# Substitutions in a nanobody modelled against a TetR family regulator

The target was a TetR family transcriptional regulator from Nocardiaceae: MTVRSTEASHRGEPEKRRRTSDETRKLIIEAAGKAFATRPYRDITLKDIAEEAGVSAPLIIKYFGSKEQLYEELVDFQYGAQVLFDGPLESLGERMVAMLARPLEPYKPLSMNILFMSGGSEESNRMLRDNYSAQMVDALAARLPGPDARLRAELAMSAVMGLAIMRRRMMQERATGTVEEVVAMYAPLVQRLLDGDGS

The starting binder was a 119-residue nanobody: QVQLQESGGGLVQPGGSLRLSCAASGFTVSEDNMSWVRQAPGEGREWVSSINWHKGRKYYADSVKGRFTIARDNVKNTLYLLMDSLKSDDTAVYYCARLGFDLIFNLSWGQGTQVTVSS

Computed backbone of the complex, before any changes:
């Protein structure tokens, strides 16, 4: 790679630049995200994450406190939900579908696997469901007019999650239609759920 | 590694203009949803504007519509916020945000740039 390396090298090899605290935290978060998206929570150790990130396990504890606290940062949807859902309601269906219809590169771990990964601890599963309910579903519902807003939010989320699973995980390169075609056909259906029965 | 670096903030009088820049590396700005978010002292973060990856559609908060313009330069891999007719209520730290393409919403942002509008 011809670009500057962001990994710190303090000893043992030619050290050109030390990592900042922020860079180290980002490396740990990235390594943790890969791990929790590909393996069950209970099978992952801080040592596994440390090896992937190129740091020591005590350093992970220093920055995050525990495996549970590190996981909590990964399943904190608060700001992502804000960026996704904020904006005009009349375009929200299009924005949601366009985002989830986008293909992913092959062979990259799908971070959405965290949402469906079995084998988590009771604590990690509860944390995920509580955060998703409060930070995604309730946040979306709060932006919807009319009755049954929470149910409509759940159904809209179901529609776009099913779209992503089908196109990104099940079909991948076999998926038919361009993103433009998918948005044109599917976004109006999602928008109807968001708008309600003509409210 | 994904990195975002905001610049262009400063002190400006009401009615003035500023252009904020967000230099991106580690990804292509046209391939992800990009947003500007601001935070006034003692307040939560407030969404300002977005440009989505699909067709580059642009969206604005009601409070800035008609005064701010979001734009991107795919050659320089840079996101912009052109701010006109600035008001004291626009005083905040402005953050460039990248919302990734999966359901976990790999959100990235920079360190922010301060905009101060004072009479």

Numbering is sequential along each chain and follows no antibody scheme. The site was mostly helical. Binder CDR3 lay against a hydrophobic surface that included target F77, L84, M99, M112 and M136, while CDR1 paired with target R102 and CDR2 met target E94, A98 and V179. All structures were computed, and every effect on binding was a prediction from the modelled interface, not a measurement. Each mutant was made from and compared with the template, the best design up to that point.

(1) L103Y replaced a CDR3 leucine that rested on target L100, M112 and M161. The mutant's predicted interaction with the target roughly matched the template's, and the substitution was not kept. Tyrosine retained target M112 and reached L115, so new packing may have offset what was lost.

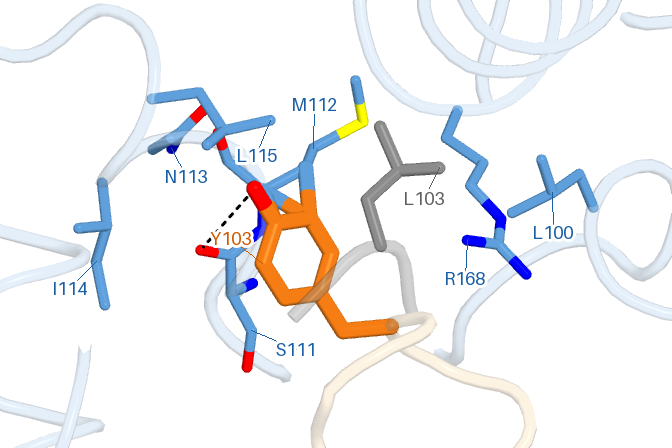
L103Y near target L100, M112 and L115, with the old side chain gray, the new one orange and target residues blue. Only one of the repeated predictions is pictured each time, with dashes for its possible hydrogen bonds; only those that persist from model to model count as bonds in the text.

(2) G100P+L103I changed the same leucine and a CDR3 glycine that grazed target M99. The pair hurt predicted binding. Proline made no lasting contact, and isoleucine lay against target L84 and M136 instead of the leucine's partners. The loop may have been reshaped, but neither substitution could be singled out.

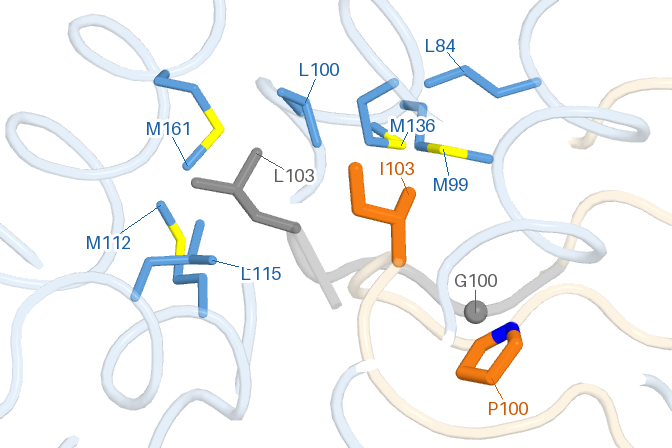
G100P+L103I with target L84, M99, L100, M112 and M136.

(3) Y59A+I104L altered a CDR2 tyrosine lying on target P88, S91 and R95, and a CDR3 isoleucine touching target F77, S111, M112, I114 and L115. The direction of computed binding was downward. The pose shifted, with alanine only brushing target P88 and leucine keeping just F77 and S111. Reduced packing at either position could have been responsible.

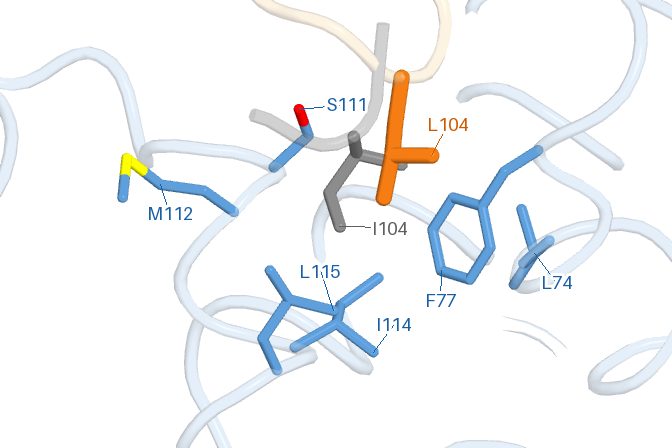
I104L, from Y59A+I104L, with target F77, S111, M112, I114 and L115.

(4) E31D shortened a CDR1 residue that held target R102 through a salt bridge and a backbone hydrogen bond. Per the model, binding moved neither up nor down appreciably, and the template stood. Aspartate kept only the backbone bond, suggesting that this salt bridge contributed little.

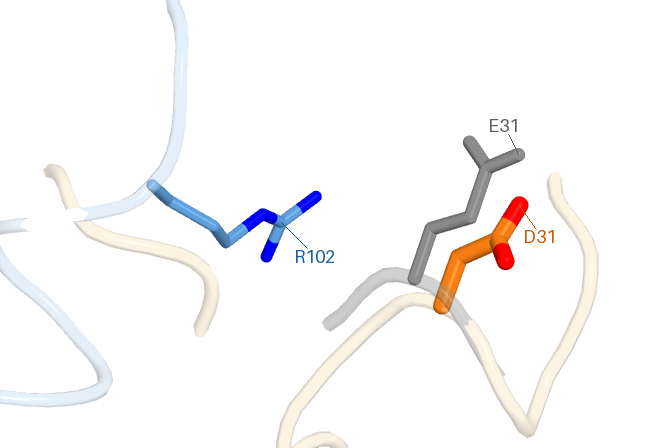
E31D beside target R102.

(5) D102S removed the charge from a CDR3 residue that touched and hydrogen-bonded to target S111. Carrying it, the binder formed a weaker predicted interaction than the template. Serine preserved both contacts, so they did not explain the decline. The aspartate may have offered a longer-range attraction to nearby target R168.

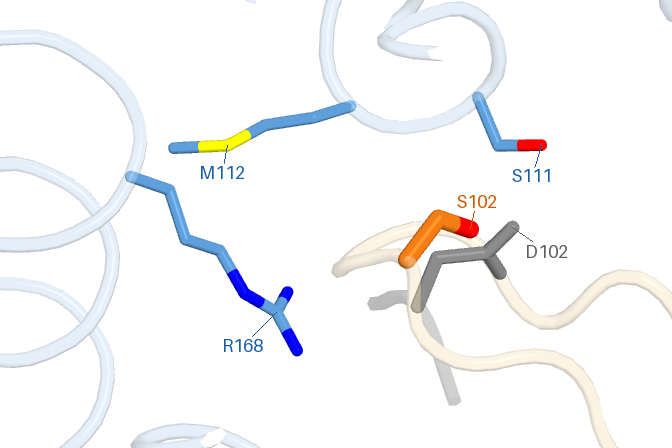
D102S with target S111, M112 and R168.

(6) D32V+N33I replaced two CDR1 residues, the first salt-bridged to target R102 and the second in faint contact with target M99. Together they hurt predicted binding severely. The model could not place the binder reliably, leaving no contacts to interpret. Two adjacent hydrophobic, beta-branched residues may have distorted this polar loop.

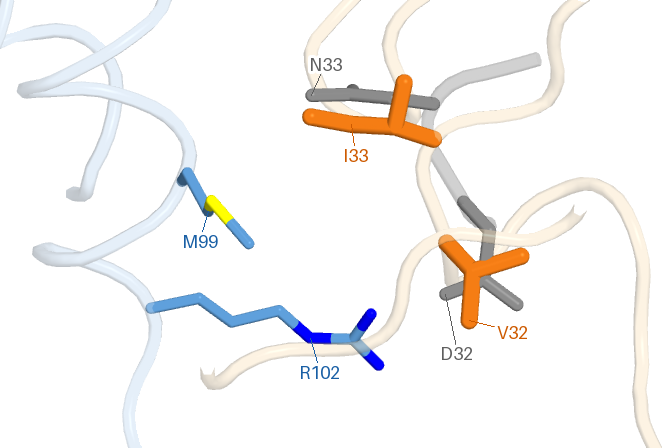
D32V+N33I with target M99 and R102.

(7) S35D put an acid at a CDR1 position that skimmed target V83. Computed binding showed no clear change, and serine was retained. Aspartate made the same marginal contact, while CDR3 traded several packing partners. The position appeared too peripheral for the charge to matter much.

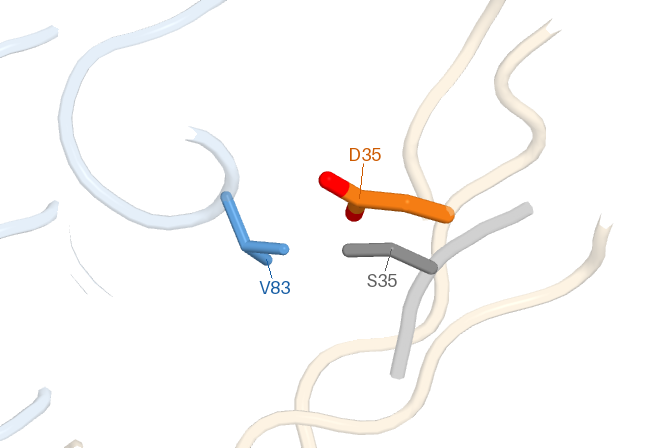
S35D beside target V83.

(8) E31P replaced the CDR1 glutamate whose side chain and backbone both engaged target R102. In the model, binding fell far below the template's, and no dependable pose emerged. Because aspartate had been tolerated without the salt bridge, the likelier cause lay in the backbone, which proline constrains and deprives of its amide hydrogen.

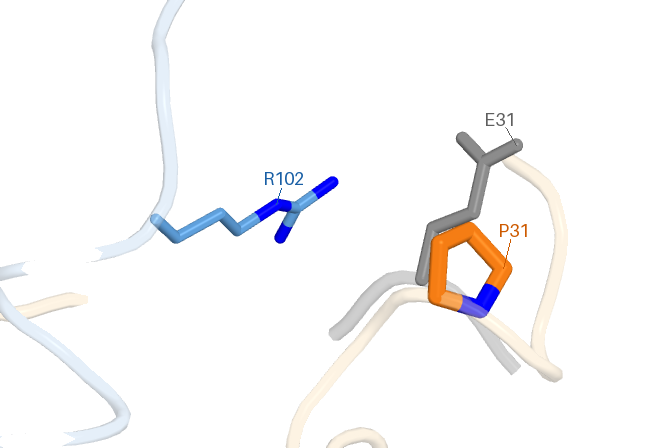
E31P laid onto the template's pose, beside target R102.

(9) D32Y+I104L exchanged the CDR1 aspartate paired with target R102 and the CDR3 isoleucine seated among target F77, S111, M112, I114 and L115. The resulting interaction was predicted to be stronger, and this mutant became the template. Tyrosine lightly touched target R102 and E105, and leucine kept all the isoleucine's partners except M112. In CDR2, N52 gained target R95 and H54 traded target E180 for V183. The binder may have settled more favorably, although neither substitution could be credited alone.

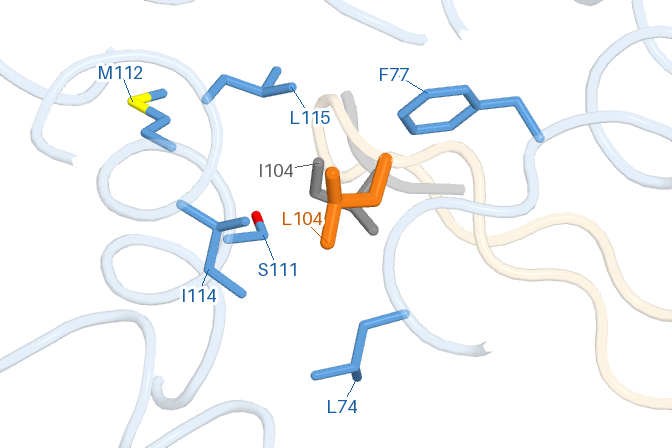
I104L, from D32Y+I104L, with target F77, S111, I114 and L115.

(10) G100P, now on its own, replaced the CDR3 glycine at the edge of target M99. It greatly harmed predicted binding. Proline kept that faint contact, but binder L99 lost target G80 and L84, and binder L103 lost target L115, despite some gains elsewhere in the loop. Glycine's flexibility probably helped its neighbors to seat.

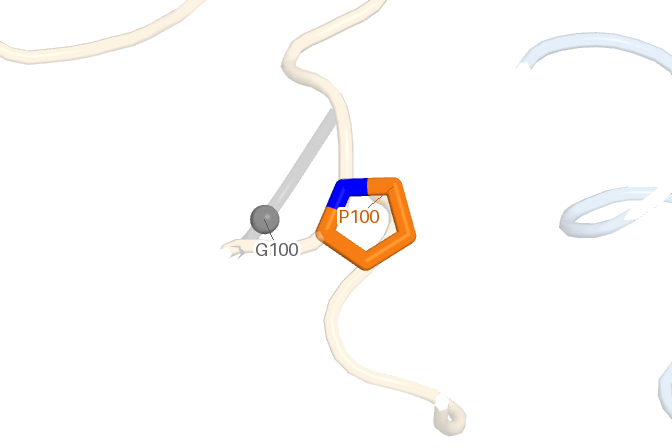
G100P, with no target residue close enough to be drawn.

(11) N33D charged a CDR1 residue that only just reached target M99. The direction of computed binding was upward, and the substitution was carried forward. Aspartate made the same slight contact and binder N52 lost target R95, so the contacts did not account for the gain. Attraction to the site's arginines was one possibility.

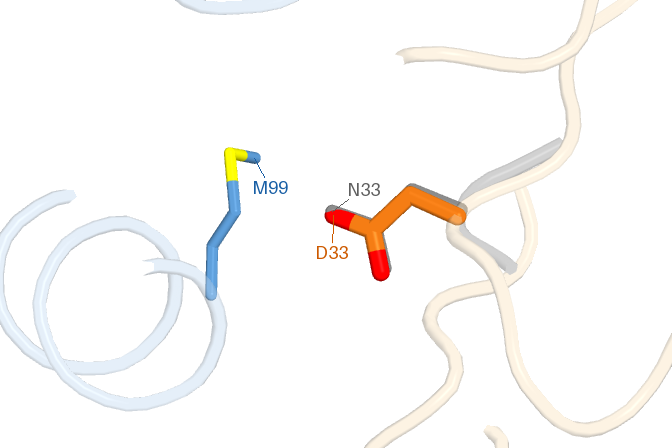
N33D beside target M99.

(12) D102I made a hydrophobic residue of the CDR3 aspartate lying against target S111. Per the model, binding dropped steeply relative to the template, and the binder's placement became uncertain. Together with D102S, this suggested that the position favored a negative charge and suffered further from a branched, nonpolar side chain.

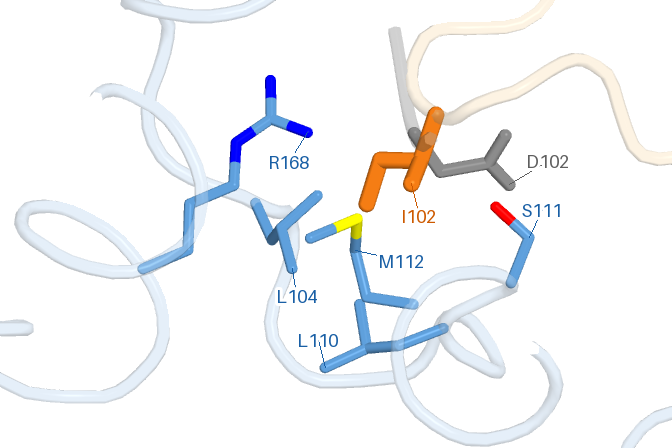
D102I with target L110, S111, M112 and R168.

(13) L103F enlarged the CDR3 leucine, which now contacted target L100, M112, L115 and M161 and made a backbone hydrogen bond to target S111. The mutant formed a weaker predicted interaction than the template. Phenylalanine kept target L100 but otherwise lay against L84, M99, M136 and M157, while binder L104 lost target S111 and I114. Since tyrosine had been tolerated in an earlier template, this relocation was a likelier cause than size alone.

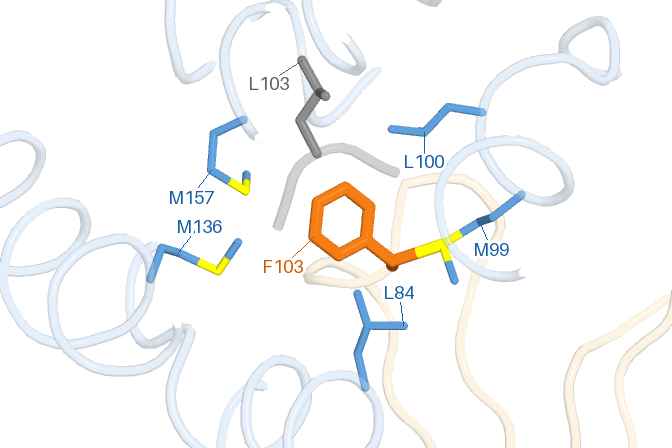
L103F, with the old binder laid onto the new pose, among target L84, M99, L100, M136 and M157.

(14) L104K introduced a charge where the CDR3 leucine met target F77, S111, I114 and L115. It was very damaging to predicted binding. Lysine touched only target L74, and the flanking binder residues L103 and F105 also lost partners. The cost of burying a charge probably kept it out of this largely nonpolar pocket.

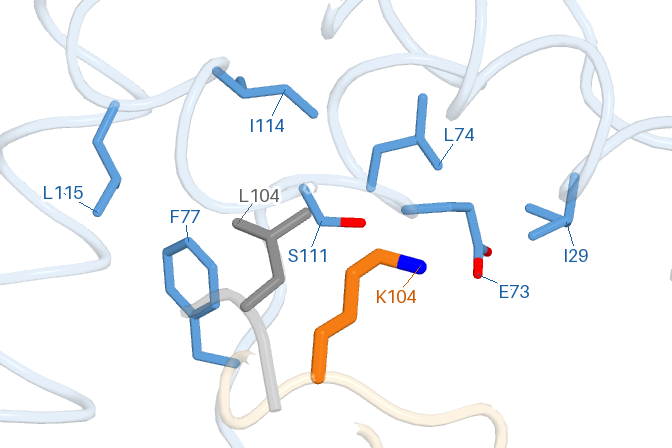
Binder L104K with target L74, F77, S111, I114 and L115.

(15) N106Q lengthened a CDR3 residue that had no consistent contact with the target. Computed binding rose, and the mutant became the template. Glutamine just reached target L74. Its extra methylene may have improved the fit at the rim, though so light a contact was an incomplete explanation.

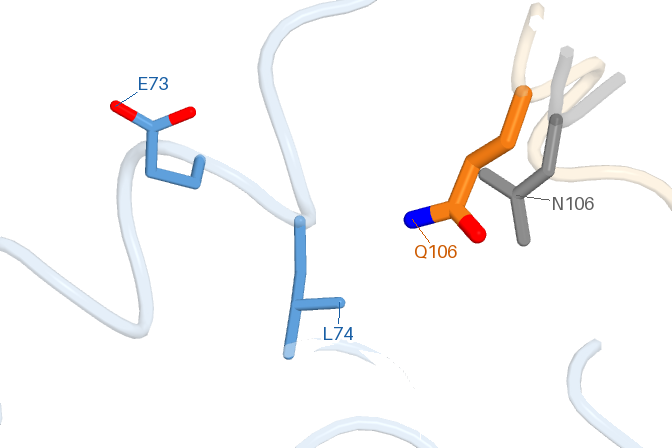
N106Q with target E73 and L74.

(16) R57Y replaced the CDR2 arginine that formed a salt bridge with target E94. In the model, binding stayed about level, and arginine was kept. Tyrosine scarcely touched target E94, implying that the bridge added little, as is common for ion pairs exposed to water.

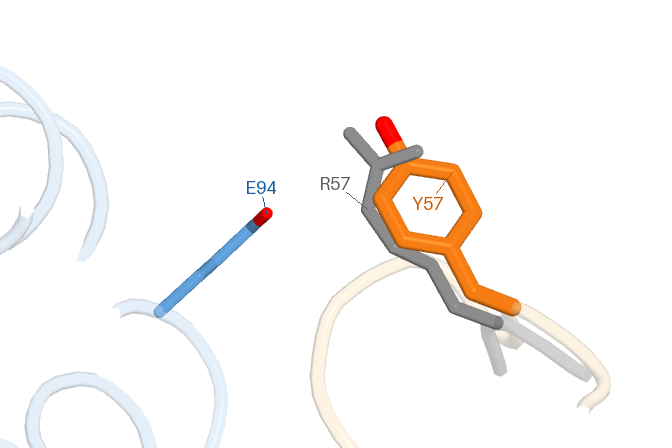
R57Y beside target E94.

(17) F101G removed a CDR3 ring that rested on target M99, R102 and L104, at a position whose backbone hydrogen-bonded to target R168. With glycine, the binder's predicted interaction was weaker than the template's. The backbone bond survived, and binder Y32 and Q106 gained contacts with target R102 and L74, respectively. These apparently did not make up for the ring's packing.

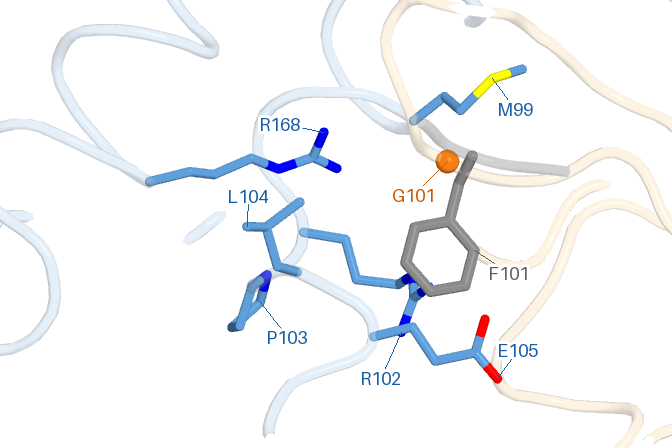
F101G with target M99, R102, L104 and R168.

(18) L103I moved the branch point of the CDR3 leucine enclosed by target L100, M112, L115, M161 and A164. It hurt predicted binding. Isoleucine exchanged target A164 for F116, and binder D102 lost its packing against target S111. With size and hydrophobicity essentially unchanged, branching next to the backbone was the likely drawback.

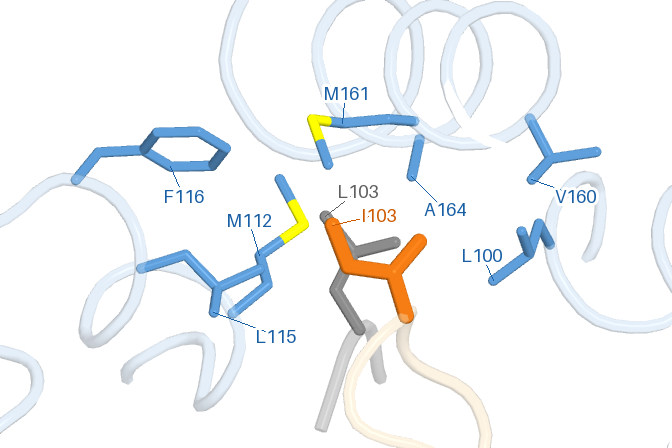
L103I with target L100, M112, L115, F116, M161 and A164.

The best design overall was mutant 15, which carried D32Y+N33D+I104L+N106Q. Its interface was modelled with confidence, and its predicted binding was far better than that of the starting nanobody.

Its sequence was: QVQLQESGGGLVQPGGSLRLSCAASGFTVSEYDMSWVRQAPGEGREWVSSINWHKGRKYYADSVKGRFTIARDNVKNTLYLLMDSLKSDDTAVYYCARLGFDLLFQLSWGQGTQVTVSS

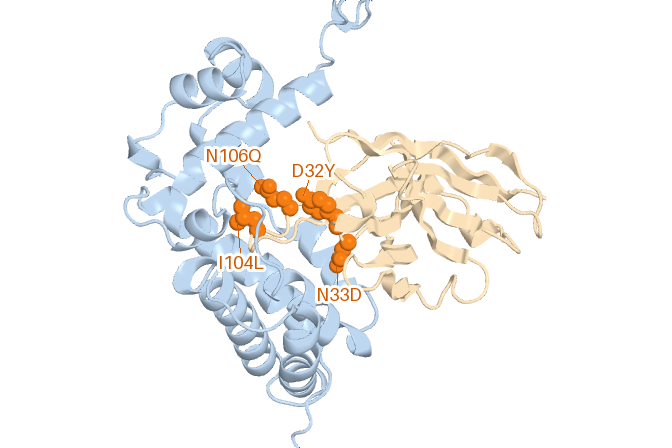
The whole final complex, with the target pale blue, the binder pale orange and the side chains that differ from the start as orange spheres.

Against this target, the predictions favored a hydrophobic CDR3 with closely fitting side chains. Binder F101 supplied a ring against target M99, R102 and L104, binder L103 filled the space among target L100, M112, L115, M161 and A164, and binder L104 met target F77, S111 and L115. Within the loop, the model preferred glycine at 100, aspartate at 102 and glutamine at 106. Binder L99, F105 and L107, framework W47 and W109, and CDR2 W53, H54 and Y59 extended the packing, but none was tested alone.

In CDR1, the predictions favored a residue at 31 that kept the backbone bond to target R102, aspartate at 33, and tyrosine at 32 when accompanied by leucine at 104. The salt bridges from binder positions 31, 32 and 57 appeared dispensable. The substitutions most to be avoided, according to the model, were proline at 31 or 100, isoleucine at 102, lysine at 104 and the pair D32V+N33I. Smaller predicted losses followed removal of the ring at 101 or the charge at 102, and replacement of leucine at 103 by isoleucine or phenylalanine.